# Mutating a nanobody against a Mucorales REX1-B domain protein

The nanobody covered a largely helical surface on a DNA repair REX1-B-domain-containing protein from Mucorales, where aromatic and aliphatic side chains lay among polar and charged ones. All structures and outcomes described here are computed predictions, and none has been verified by measurement.

Target sequence: MSNPVLKKLQQLQRAQETRIALYQEFEEAYQDYLKEKCPEEQYSSICKIVTEGFQEVSWEIQAIESDFRDTDRADLAQLVRRLQLAEKEKLNDASTVRIQIYTIESKKGDMDYDATVEEAKQKLQHTMAEIQEAWDDIRQEMAEQAYEE

Starting nanobody: QVQLVESGGGLVQAGGSLRLSCAASGRPISLYNVGWFRQAPGKEREIVGAISPPKDTTYYADSVRGRVTISRDYAQNTVYLQMNSLKPEDTAVYYCAAREFILEPFSTDPEDYDYWGQGTQVTVSS

The predicted pose of the binder on its target:
């Protein structure tokens, strides 16, 4: 018999793998853009594609969260919600770090961003740890569901 | 969160120039995509232009291209809209708006912006 909870958790894992690949694609494009290897229009097109990819992953994961809530697994819905909030925070934190590093290296305006960069890096590290904790809990649940078959 | 206050509006003769300011507080304006929008009476809010980190890439709507310049002053935490060769059709309330920069440089859709100023009136007389 199929295990619908396990199948949904496996779907969640594949969606997360897609999100990780999107981060990697964006980082490569961003570095190419900074190094003048990528024209402005090409960079903008890549950013749009990656942004659309993040939105699609987010909608898929929100549907998984909703399904858990509708099938009396509010505990798993809350875990997925915790992951989504942390992933949203990570996206913002990572962008903040990138922008502030570029600003300092280009020496635009006030160069007091050093303290803000370190603060942003620490926040990003904390958010990444929260994401890891959520995934540890998800993997534990997947292991439990596999034994219940 | 970031708070935005526009200033610099007023009455100007056709062909004249005006500089609007969008002063930010609470967070560095450099972290945001900033758009300038305008709304004439009875019309929908429309984009005038935008400026995006990290390289401060600018976008301008076709109706104002060549007549406006957007710039960012990091020390003053302010974004400017310089308008030249003003026409009566430029009469509107002008707003600055910000969205957190995540990946994309800008959006032309007002619904994508999270933070808004109160607006400043620009009136261009014949």
């Amino acid at each position: 018999m199929s295990n619908p909870v396990l199948k949904k958790l496996q779907q969640l894992q594949r969606a997360q793998e897609t999100r990780i690949a999107l981060y990697q694609e964006f980082e490569e494009a961003y570095q190419d853009y900074l190094k003048e290897k990528c024209p402005e229009e090409q960079y903008s097109s890549i950013c749009k594609i990656v942004t659309e990819g993040f939105q699609e992953v987010s909608w898929e994961i929100q549907a998984i969260e909703s399904d858990f809530r509708d099938t009396d697994r509010a505990d798993l819905a809350q875990l997925v919600r915790r992951l989504q909030l942390a992933e949203k925070e990570k996206l913002n934190d990572a962008s903040t770090v990138r922008i502030q590093i570029y600003t300092i290296e280009s020496k635009k305006g006030d160069m007091d961003y050093d303290a803000t960069v370190e603060e942003a890096k620490q926040k990003l590290q904390h958010t990444m740890a929260e994401i890891q904790e959520a995934w540890d809990d998800i993997r534990q649940e997947m292991a439990e569901q596999a034994y219940e078959e | 969160q970031v708070q935005l206050v526009e200033s610099g509006g007023g009455l100007v003769q056709a062909g004249g120039s005006l500089r609007l300011s969008c002063a930010a507080s609470g967070r560095p304006i450099s972290l945001y995509n900033v758009g300038w929008f305008r709304q004439a009476p009875g019309k929908e809010r429309e984009i005038v232009g935008a400026i995006s980190p990290p390289k401060d890439t600018t976008y301008y709507a076709d109706s104002v291209r060549g007549r406006v310049t957007i710039s960012r002053d990091y020390a003053q935490n302010t974004v400017y809209l310089q308008m030249n060769s003003l026409k009566p059709e430029d009469t509107a309330v002008y707003y600055c708006a910000a969205r957190e920069f995540i990946l994309e440089p800008f959006s032309t859709d007002p619904e994508d912006y999270d933070y808004w100023g109160q607006g400043t009136q620009v009136t261009v007389s014949s």

Residues are numbered sequentially along each chain, without an antibody numbering scheme. Every mutation was made in the nanobody, within its three binding loops, CDR1 to CDR3. Each trial was built on and compared with the working design, the best sequence so far, and its mutations were discarded unless stated otherwise.

## Trial 1: p.Pro28Ala, p.Leu31Asn, p.Asp56Thr

In CDR1, Pro28 had no stable contact, while Leu31 rested against target Thr96, Ile99 and Gln100. Asp56 in CDR2 grazed target Lys108. The sequence containing these mutations was predicted to bind the target more loosely. It could not be placed reliably, perhaps because polar asparagine suited the Ile99 patch less well than leucine.

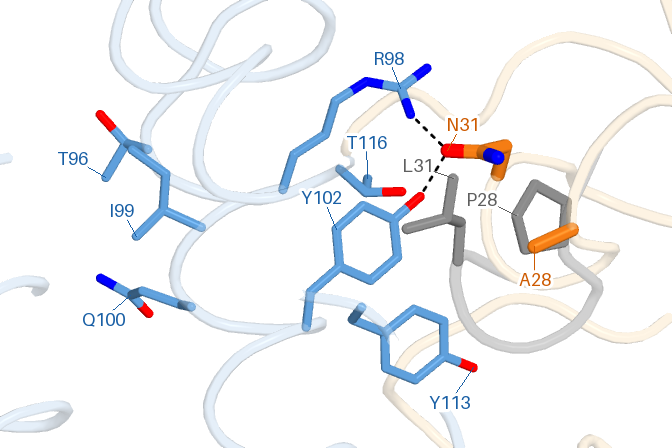
p.Leu31Asn and p.Pro28Ala with target Thr96, Ile99 and Gln100, showing old side chains in gray, new ones in orange and target residues in blue. In every panel, a dashed line is a polar contact in that particular model; only those that persist from model to model count as bonds in the text.

## Trial 2: p.Asp56Glu, p.Glu104Asp

Both mutations kept a negative charge but altered its reach. Asp56 had skimmed target Lys108, and Glu104 in CDR3 had lain against target Thr51. The variant's predicted affinity decreased. Its position was uncertain, so contacts offered no explanation, though side-chain length may have mattered at either site.

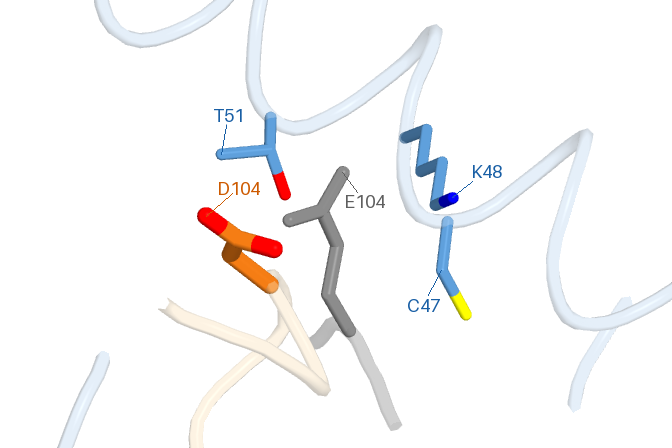
p.Glu104Asp with target Cys47, Lys48 and Thr51.

## Trial 3: p.Tyr32Pro, p.Phe101Leu, p.Glu104Gln

Tyr32 in CDR1 had no lasting contact. In CDR3, Phe101 touched target Ile99 and Glu104 touched target Thr51. Binding after these mutations was predicted to be stronger, and the variant became the working design.

Leu101 now met target Leu91, Gln104 kept the Thr51 contact, and Pro32 made none. The nanobody's Ile102 exchanged packing on target Leu91 for Ser95, while its Glu100 lost a hydrogen bond to target Asn92. The smaller leucine may have let CDR3 settle better, but no mutation was tested alone.

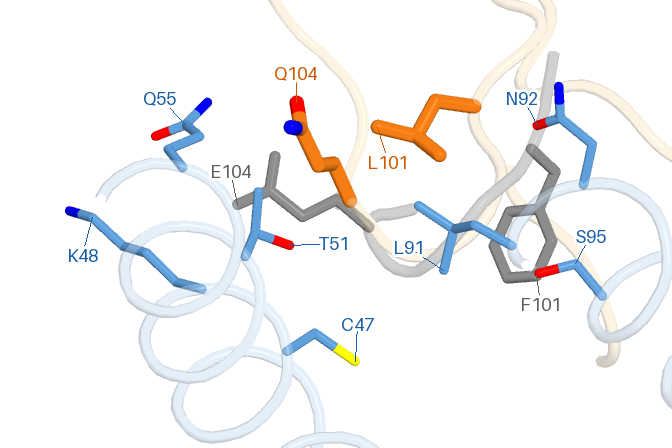
p.Glu104Gln and p.Phe101Leu with target Thr51, Leu91 and Asn92.

## Trial 4: p.Thr57Gln, p.Leu101Pro

Thr57 in CDR2 was hydrogen-bonded to target Glu40, and Leu101 leaned on target Leu91. The sequence containing both mutations was expected to bind more loosely. No dependable complex emerged. The longer glutamine may have fitted poorly beside Glu40, although proline also restricts the backbone, and the two effects could not be separated.

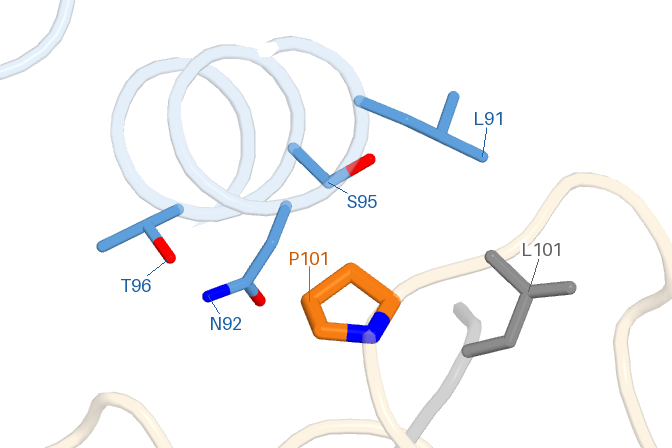
p.Leu101Pro with target Leu91, Asn92 and Ser95.

## Trial 5: p.Leu101Val, p.Leu103Asn

Both CDR3 leucines touched target Leu91, and Leu103 also reached target Phe26 and Phe54. The variant's computed affinity decreased sharply, and its orientation was unresolved. An asparagine amide gives up hydrogen bonds to water when buried, and this oily pocket probably offered little in return.

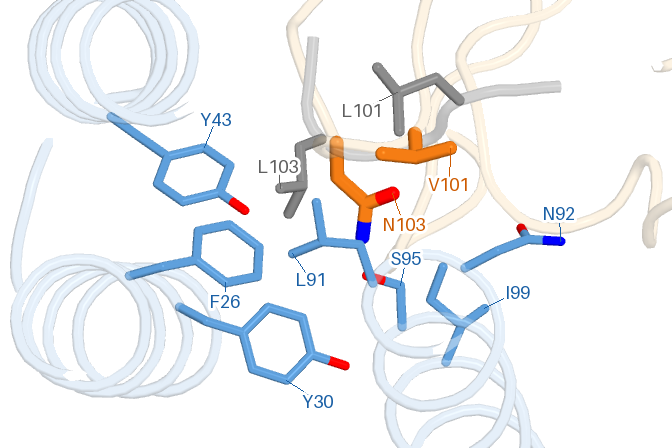
p.Leu103Asn and p.Leu101Val with target Phe26, Tyr30 and Leu91.

## Trial 6: p.Asp56Tyr, p.Thr57Asp, p.Pro105Arg

Asp56 now had no consistent partner, Thr57 bonded to target Glu40, and Pro105 in CDR3 brushed target Ser44 and Cys47. Binding after these mutations was predicted to be much weaker, with no trustworthy placement. Asp57 could have been repelled by Glu40, and the large new side chains at 56 and 105 may have added crowding.

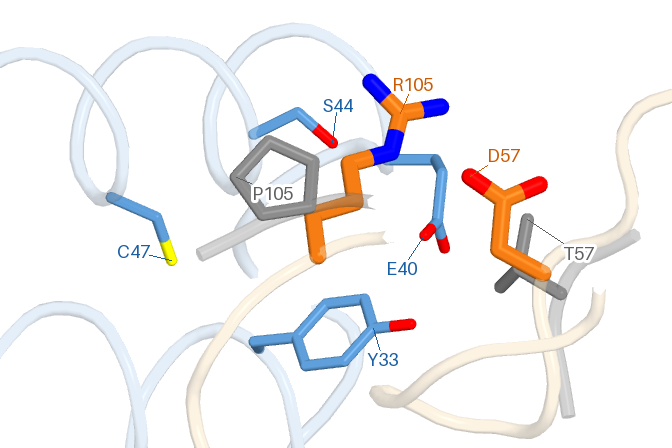
p.Pro105Arg and p.Thr57Asp, laid onto the working design's pose, with target Glu40, Ser44 and Cys47.

## Trial 7: p.Arg27His, p.Lys55Arg, p.Asp56Gly

Neither Arg27 in CDR1 nor Asp56 held a regular contact. Lys55 in CDR2 packed against target Tyr33 and Tyr102, hydrogen-bonded to the Tyr33 backbone and formed a salt bridge with target Glu36. The sequence containing these mutations was predicted to bind far more loosely and found no convincing position. Arginine kept the charge, but its broad tip may not have fitted, and glycine may have loosened the loop.

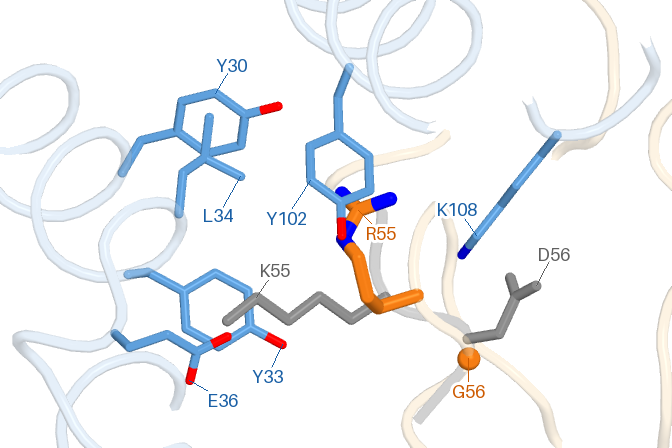
p.Lys55Arg and p.Asp56Gly, laid onto the working design's pose, with target Tyr33, Glu36 and Tyr102.

## Trial 8: p.Thr57Asn, p.Leu101Pro, p.Leu103Ile

Thr57 bonded to target Glu40, Leu101 touched target Leu91, and Leu103 lay among target Phe26, Phe54 and Leu91. The variant's predicted affinity was roughly maintained, and the working design was retained.

Asn57 hydrogen-bonded to target Tyr33 and still touched Glu40. The Pro101 backbone bonded to target Ser95, while Ile103 kept leucine's partners and added target Cys47. Proline was therefore tolerable in this combination, which pointed tentatively to Gln57 as the difficulty in trial 4.

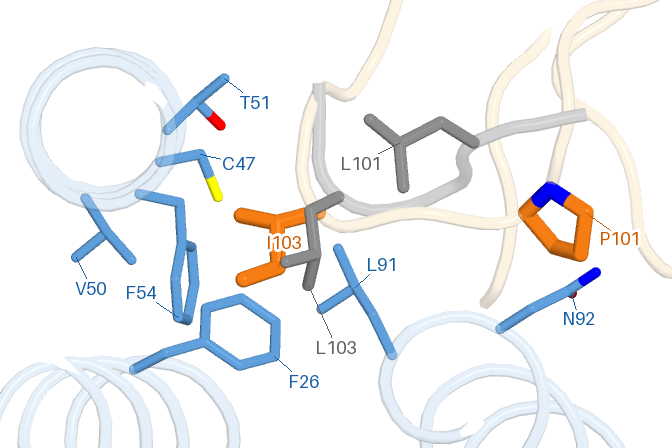
p.Leu103Ile and p.Leu101Pro with target Phe26, Cys47, Phe54 and Leu91.

## Trial 9: p.Ile29Val, p.Leu103Met

Ile29 in CDR1 had no stable contact, whereas Leu103 occupied the pocket of target Phe26, Phe54 and Leu91. Binding after these mutations was modelled as stronger, and both were carried forward.

Met103 packed against Phe26, and its backbone hydrogen-bonded to target Thr51. Val29 made no steady contact. Elsewhere, nanobody Ser30 replaced Pro53 against target Ile99, the Pro54 backbone bonded to target Tyr102, and Glu100 regained its bond to target Asn92, though Gln104 left Thr51. Flexible, unbranched methionine may have allowed this reseating, but valine could also have contributed.

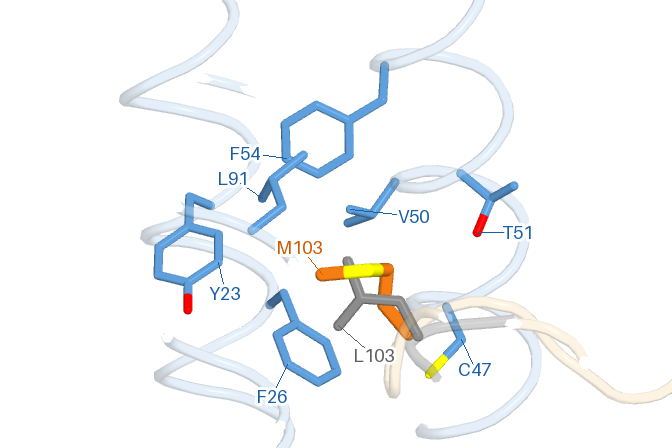
p.Leu103Met with target Phe26, Thr51, Phe54 and Leu91.

## Trial 10: p.Ser30Asn, p.Pro54Leu, p.Pro105Ala

Ser30 in CDR1 touched target Ile99, and Pro105 grazed target Cys47 and Thr51. Pro54 in CDR2 nestled among target Tyr30, Tyr33, Leu34 and Tyr102, its backbone bonded to Tyr102. The sequence containing these mutations was expected to bind much more loosely, and its placement was doubtful. Proline rings stack well against aromatic faces and stiffen loops, so replacing two may have cost both fit and rigidity.

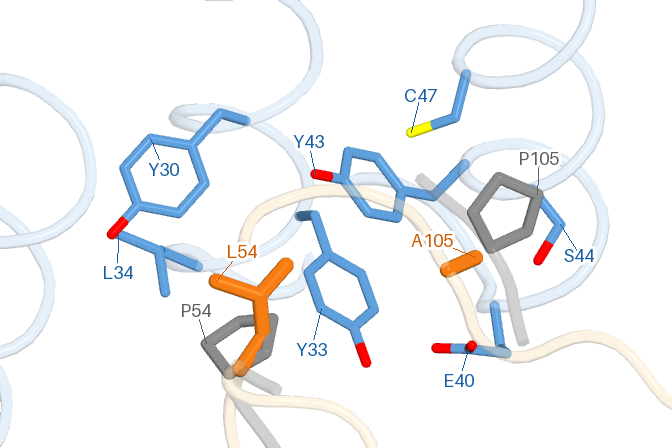
p.Pro54Leu and p.Pro105Ala with target Tyr30, Tyr33, Leu34 and Cys47.

## Trial 11: p.Pro54Gly, p.Glu100Asn, p.Ile102Asp

Pro54 sat in the target's tyrosine cluster, and Glu100 in CDR3 bonded to target Asn92. Ile102 packed among target Phe26, Tyr30, Ser95, Arg98 and Ile99, with a backbone hydrogen bond to Ser95. The variant's predicted affinity decreased steeply, leaving no credible arrangement. Glycine probably left the cluster unfilled, while aspartate brought charge into a largely nonpolar site that even Arg98 may not have offset.

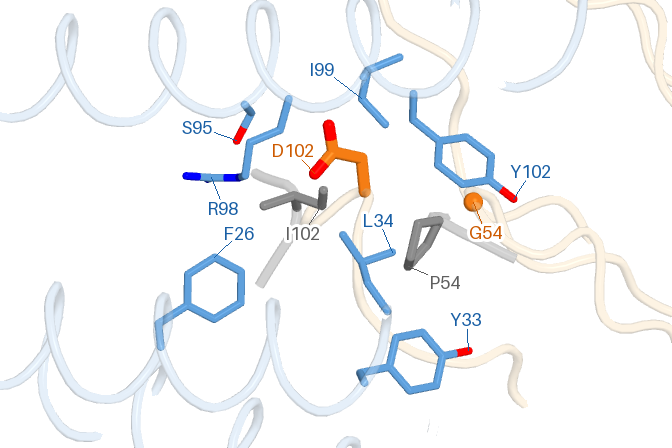
p.Ile102Asp and p.Pro54Gly with target Phe26, Tyr33, Arg98, Ile99 and Tyr102.

## Trial 12: p.Pro53Leu, p.Thr57Ala, p.Glu100Thr

Pro53 in CDR2 no longer had a steady partner. Thr57 and Glu100 hydrogen-bonded to target Glu40 and Asn92, respectively. Binding after these mutations was predicted to be much stronger, and this sequence became the working design.

Leu53 reached target Ile99 and Tyr102, while Ala57 and Thr100 only brushed the surface. Nanobody Val29 took over from Ser30 at Ile99 and also met target Gln100, and the backbone bond to Tyr102 passed from Pro54 to Lys55. Framework Tyr74 left target Thr103. The added nonpolar packing plausibly outweighed two lost hydrogen bonds, although the mutations' separate shares were unknown.

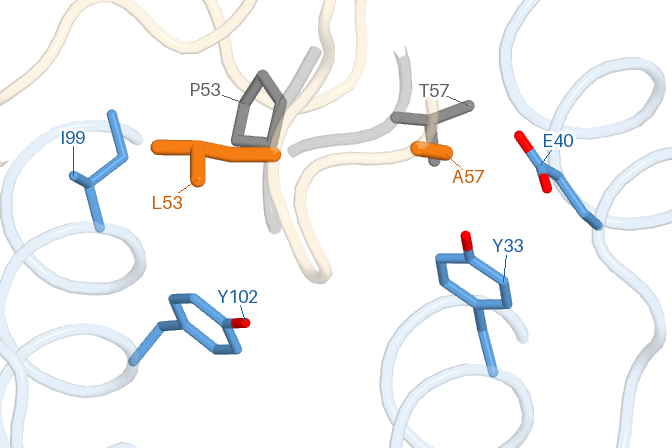
p.Thr57Ala and p.Pro53Leu with target Tyr33, Glu40, Ile99 and Tyr102.

## Trial 13: p.Leu101Glu, p.Met103Arg

Leu101 lay against target Leu91 and Asn92. Met103 touched target Phe26 and Leu91, with its backbone bonded to target Thr51. The sequence containing both mutations was computed to bind far more loosely and could not be positioned with confidence. Burying two charged groups against this hydrophobic surface was probably costly.

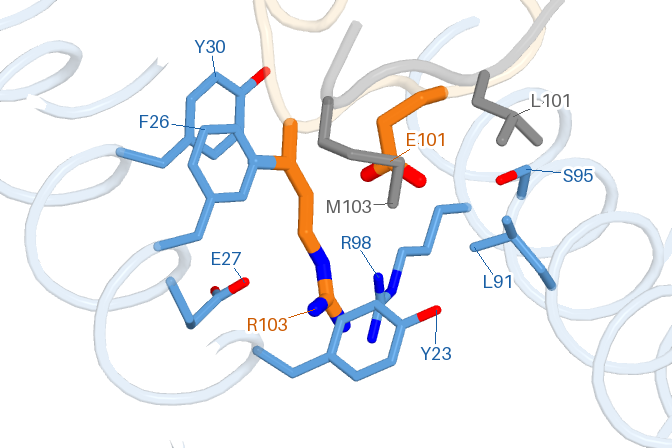
p.Met103Arg and p.Leu101Glu with target Phe26, Tyr30 and Leu91.

## Trial 14: p.Leu53Pro, p.Thr100Glu, p.Met103Leu

These mutations restored three starting residues. Leu53 had covered target Ile99 and Tyr102, Thr100 had skimmed target Asn92 and Ser95, and Met103 had engaged target Phe26, Leu91 and Thr51. The variant's expected affinity decreased greatly.

Pro53 held no contact, Glu100 only grazed target Lys88 and Asn92, and Leu103 retained just Phe26. Nanobody Pro32, Pro54 and Lys55 also lost contacts with target Ile99, Tyr43 and Tyr102, respectively. Val29 and Ala57 were still present, so the earlier gains probably depended on at least one of the replaced residues.

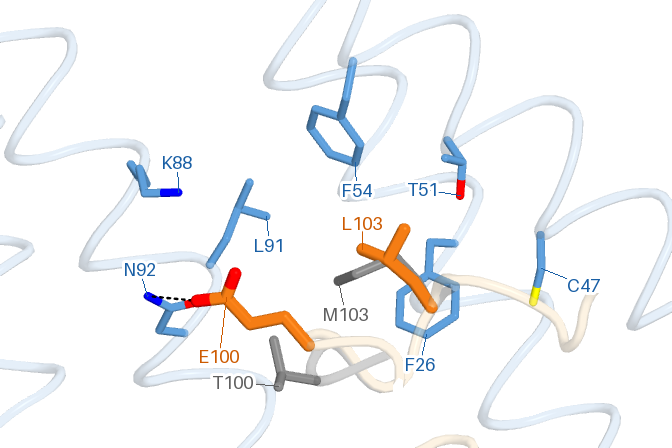
p.Met103Leu and p.Thr100Glu with target Phe26, Thr51, Lys88 and Asn92.

## Trial 15: p.Ile102Ser, p.Met103Val, p.Pro105Ile

Ile102 and Met103 flanked target Phe26, with their backbones bonded to target Ser95 and Thr51, respectively. Pro105 now rested on target Cys47 and Lys48. Binding after these mutations was predicted to be far weaker, without a reliable docking position. Serine and valine were probably too short to fill the space around Phe26, and losing proline may have relaxed the loop.

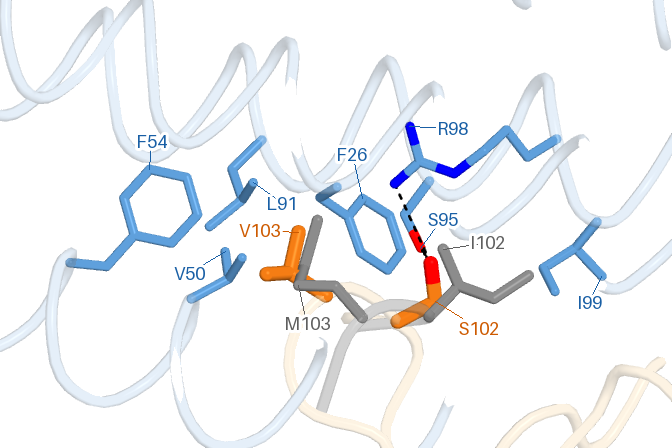
p.Ile102Ser and p.Met103Val with target Phe26, Leu91, Ser95 and Ile99.

## Trial 16: p.Ser30Asp, p.Pro32Tyr, p.Leu101Ile

Ser30 grazed target Ile99, Pro32 packed against it, and Leu101 touched target Leu91 and Asn92. The sequence containing these mutations was predicted to bind much more loosely.

Ile101 kept leucine's partners, but Asp30 and Tyr32 found none, and the nanobody shifted. Its Val29 lost target Thr96, Ile99 and Gln100, and its Arg65 approached the like-charged target Lys48. New packing on target Tyr43 and Ala94 apparently did not compensate. Added charge or bulk in CDR1 may have displaced that loop.

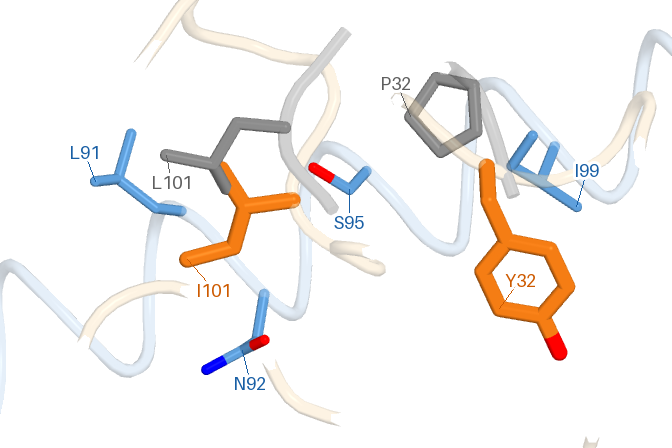
p.Leu101Ile and p.Pro32Tyr with target Leu91, Asn92 and Ile99.

## Trial 17: p.Ser30Tyr, p.Pro105Leu

Ser30 lightly touched target Ile99, and Pro105 lay on target Cys47 and Lys48. The variant's modelled affinity decreased markedly.

Tyr30 of the nanobody reached target Gln100, Thr103 and Tyr113, and Leu105 met target Ser44 and Cys47. However, nanobody Val29 lost target Thr96 and Ile99, and the Lys55 backbone lost its bond to target Tyr102. The larger side chains seemed to gain peripheral contacts at the expense of central ones.

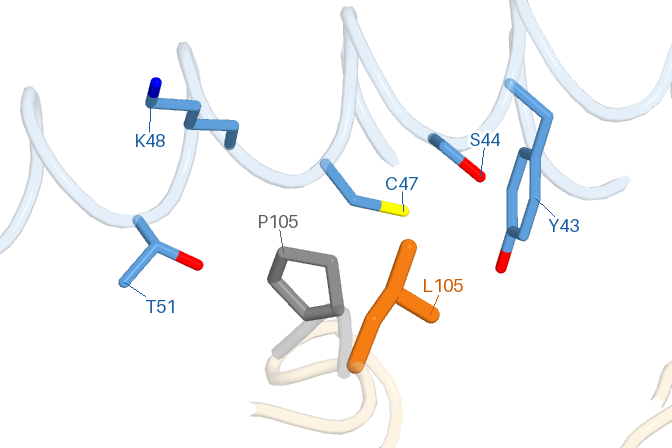
p.Pro105Leu with target Ser44, Cys47 and Lys48.

## Trial 18: p.Leu53Glu, p.Thr100Leu, p.Leu101Lys

Leu53 covered target Ile99 and Tyr102, Thr100 brushed target Asn92 and Ser95, and Leu101 touched target Leu91 and Asn92. Binding after these mutations was predicted to be much weaker, and no well-defined complex formed in the model. Charges at two nonpolar contacts were the likely cause, though Leu100 may also have played a part.

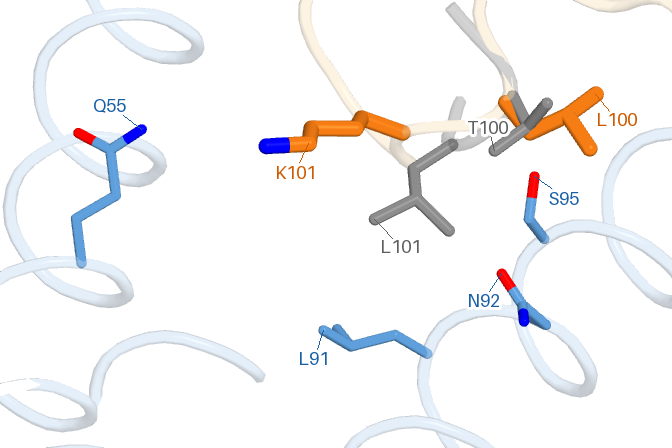
p.Leu101Lys and p.Thr100Leu with target Leu91, Asn92 and Ser95.

## The final design and the target's preferences

The best design came from trial 12. It carried p.Ile29Val, p.Tyr32Pro, p.Pro53Leu, p.Thr57Ala, p.Glu100Thr, p.Phe101Leu, p.Leu103Met and p.Glu104Gln. Its interface was modelled with confidence, and its predicted binding was much stronger than that of the starting nanobody.

Final sequence: QVQLVESGGGLVQAGGSLRLSCAASGRPVSLPNVGWFRQAPGKEREIVGAISLPKDATYYADSVRGRVTISRDYAQNTVYLQMNSLKPEDTAVYYCAARTLIMQPFSTDPEDYDYWGQGTQVTVSS

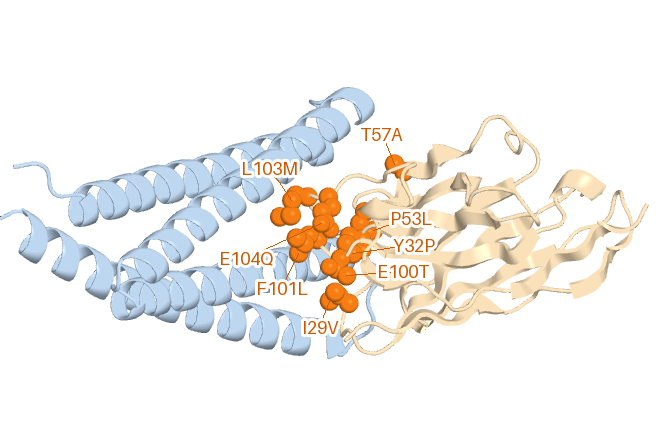
The whole final complex, with the target in pale blue, the nanobody in pale orange and side chains that differ from the start as orange spheres.

Because mutations always came in groups, preferences at single positions remained inferences. In CDR3, the predictions favored nonpolar side chains of moderate size: Leu101 on target Leu91, Ile102 between target Phe26 and Ile99, and Met103 against Phe26 and Leu91. Backbone hydrogen bonds to target Ser95 and Thr51 accompanied this packing, and Pro105 rested on target Cys47.

In CDR2, they favored Leu53 across target Ile99 and Tyr102, compact Pro54 in the tyrosine cluster, and Lys55 along target Tyr33. Asp56 ended in a salt bridge with target Lys108, and every variant replacing it was predicted to bind more weakly. In CDR1, small Val29 and Pro32 suited the Ile99 patch. Side-chain hydrogen bonds from nanobody positions 57 and 100 appeared dispensable.

The predictions disfavored charges at nanobody positions 53 and 101 to 103, small or polar residues at 102 and 103, an acid facing target Glu40, anything tried that was larger than serine at 30, and replacement of the prolines at 54 and 105.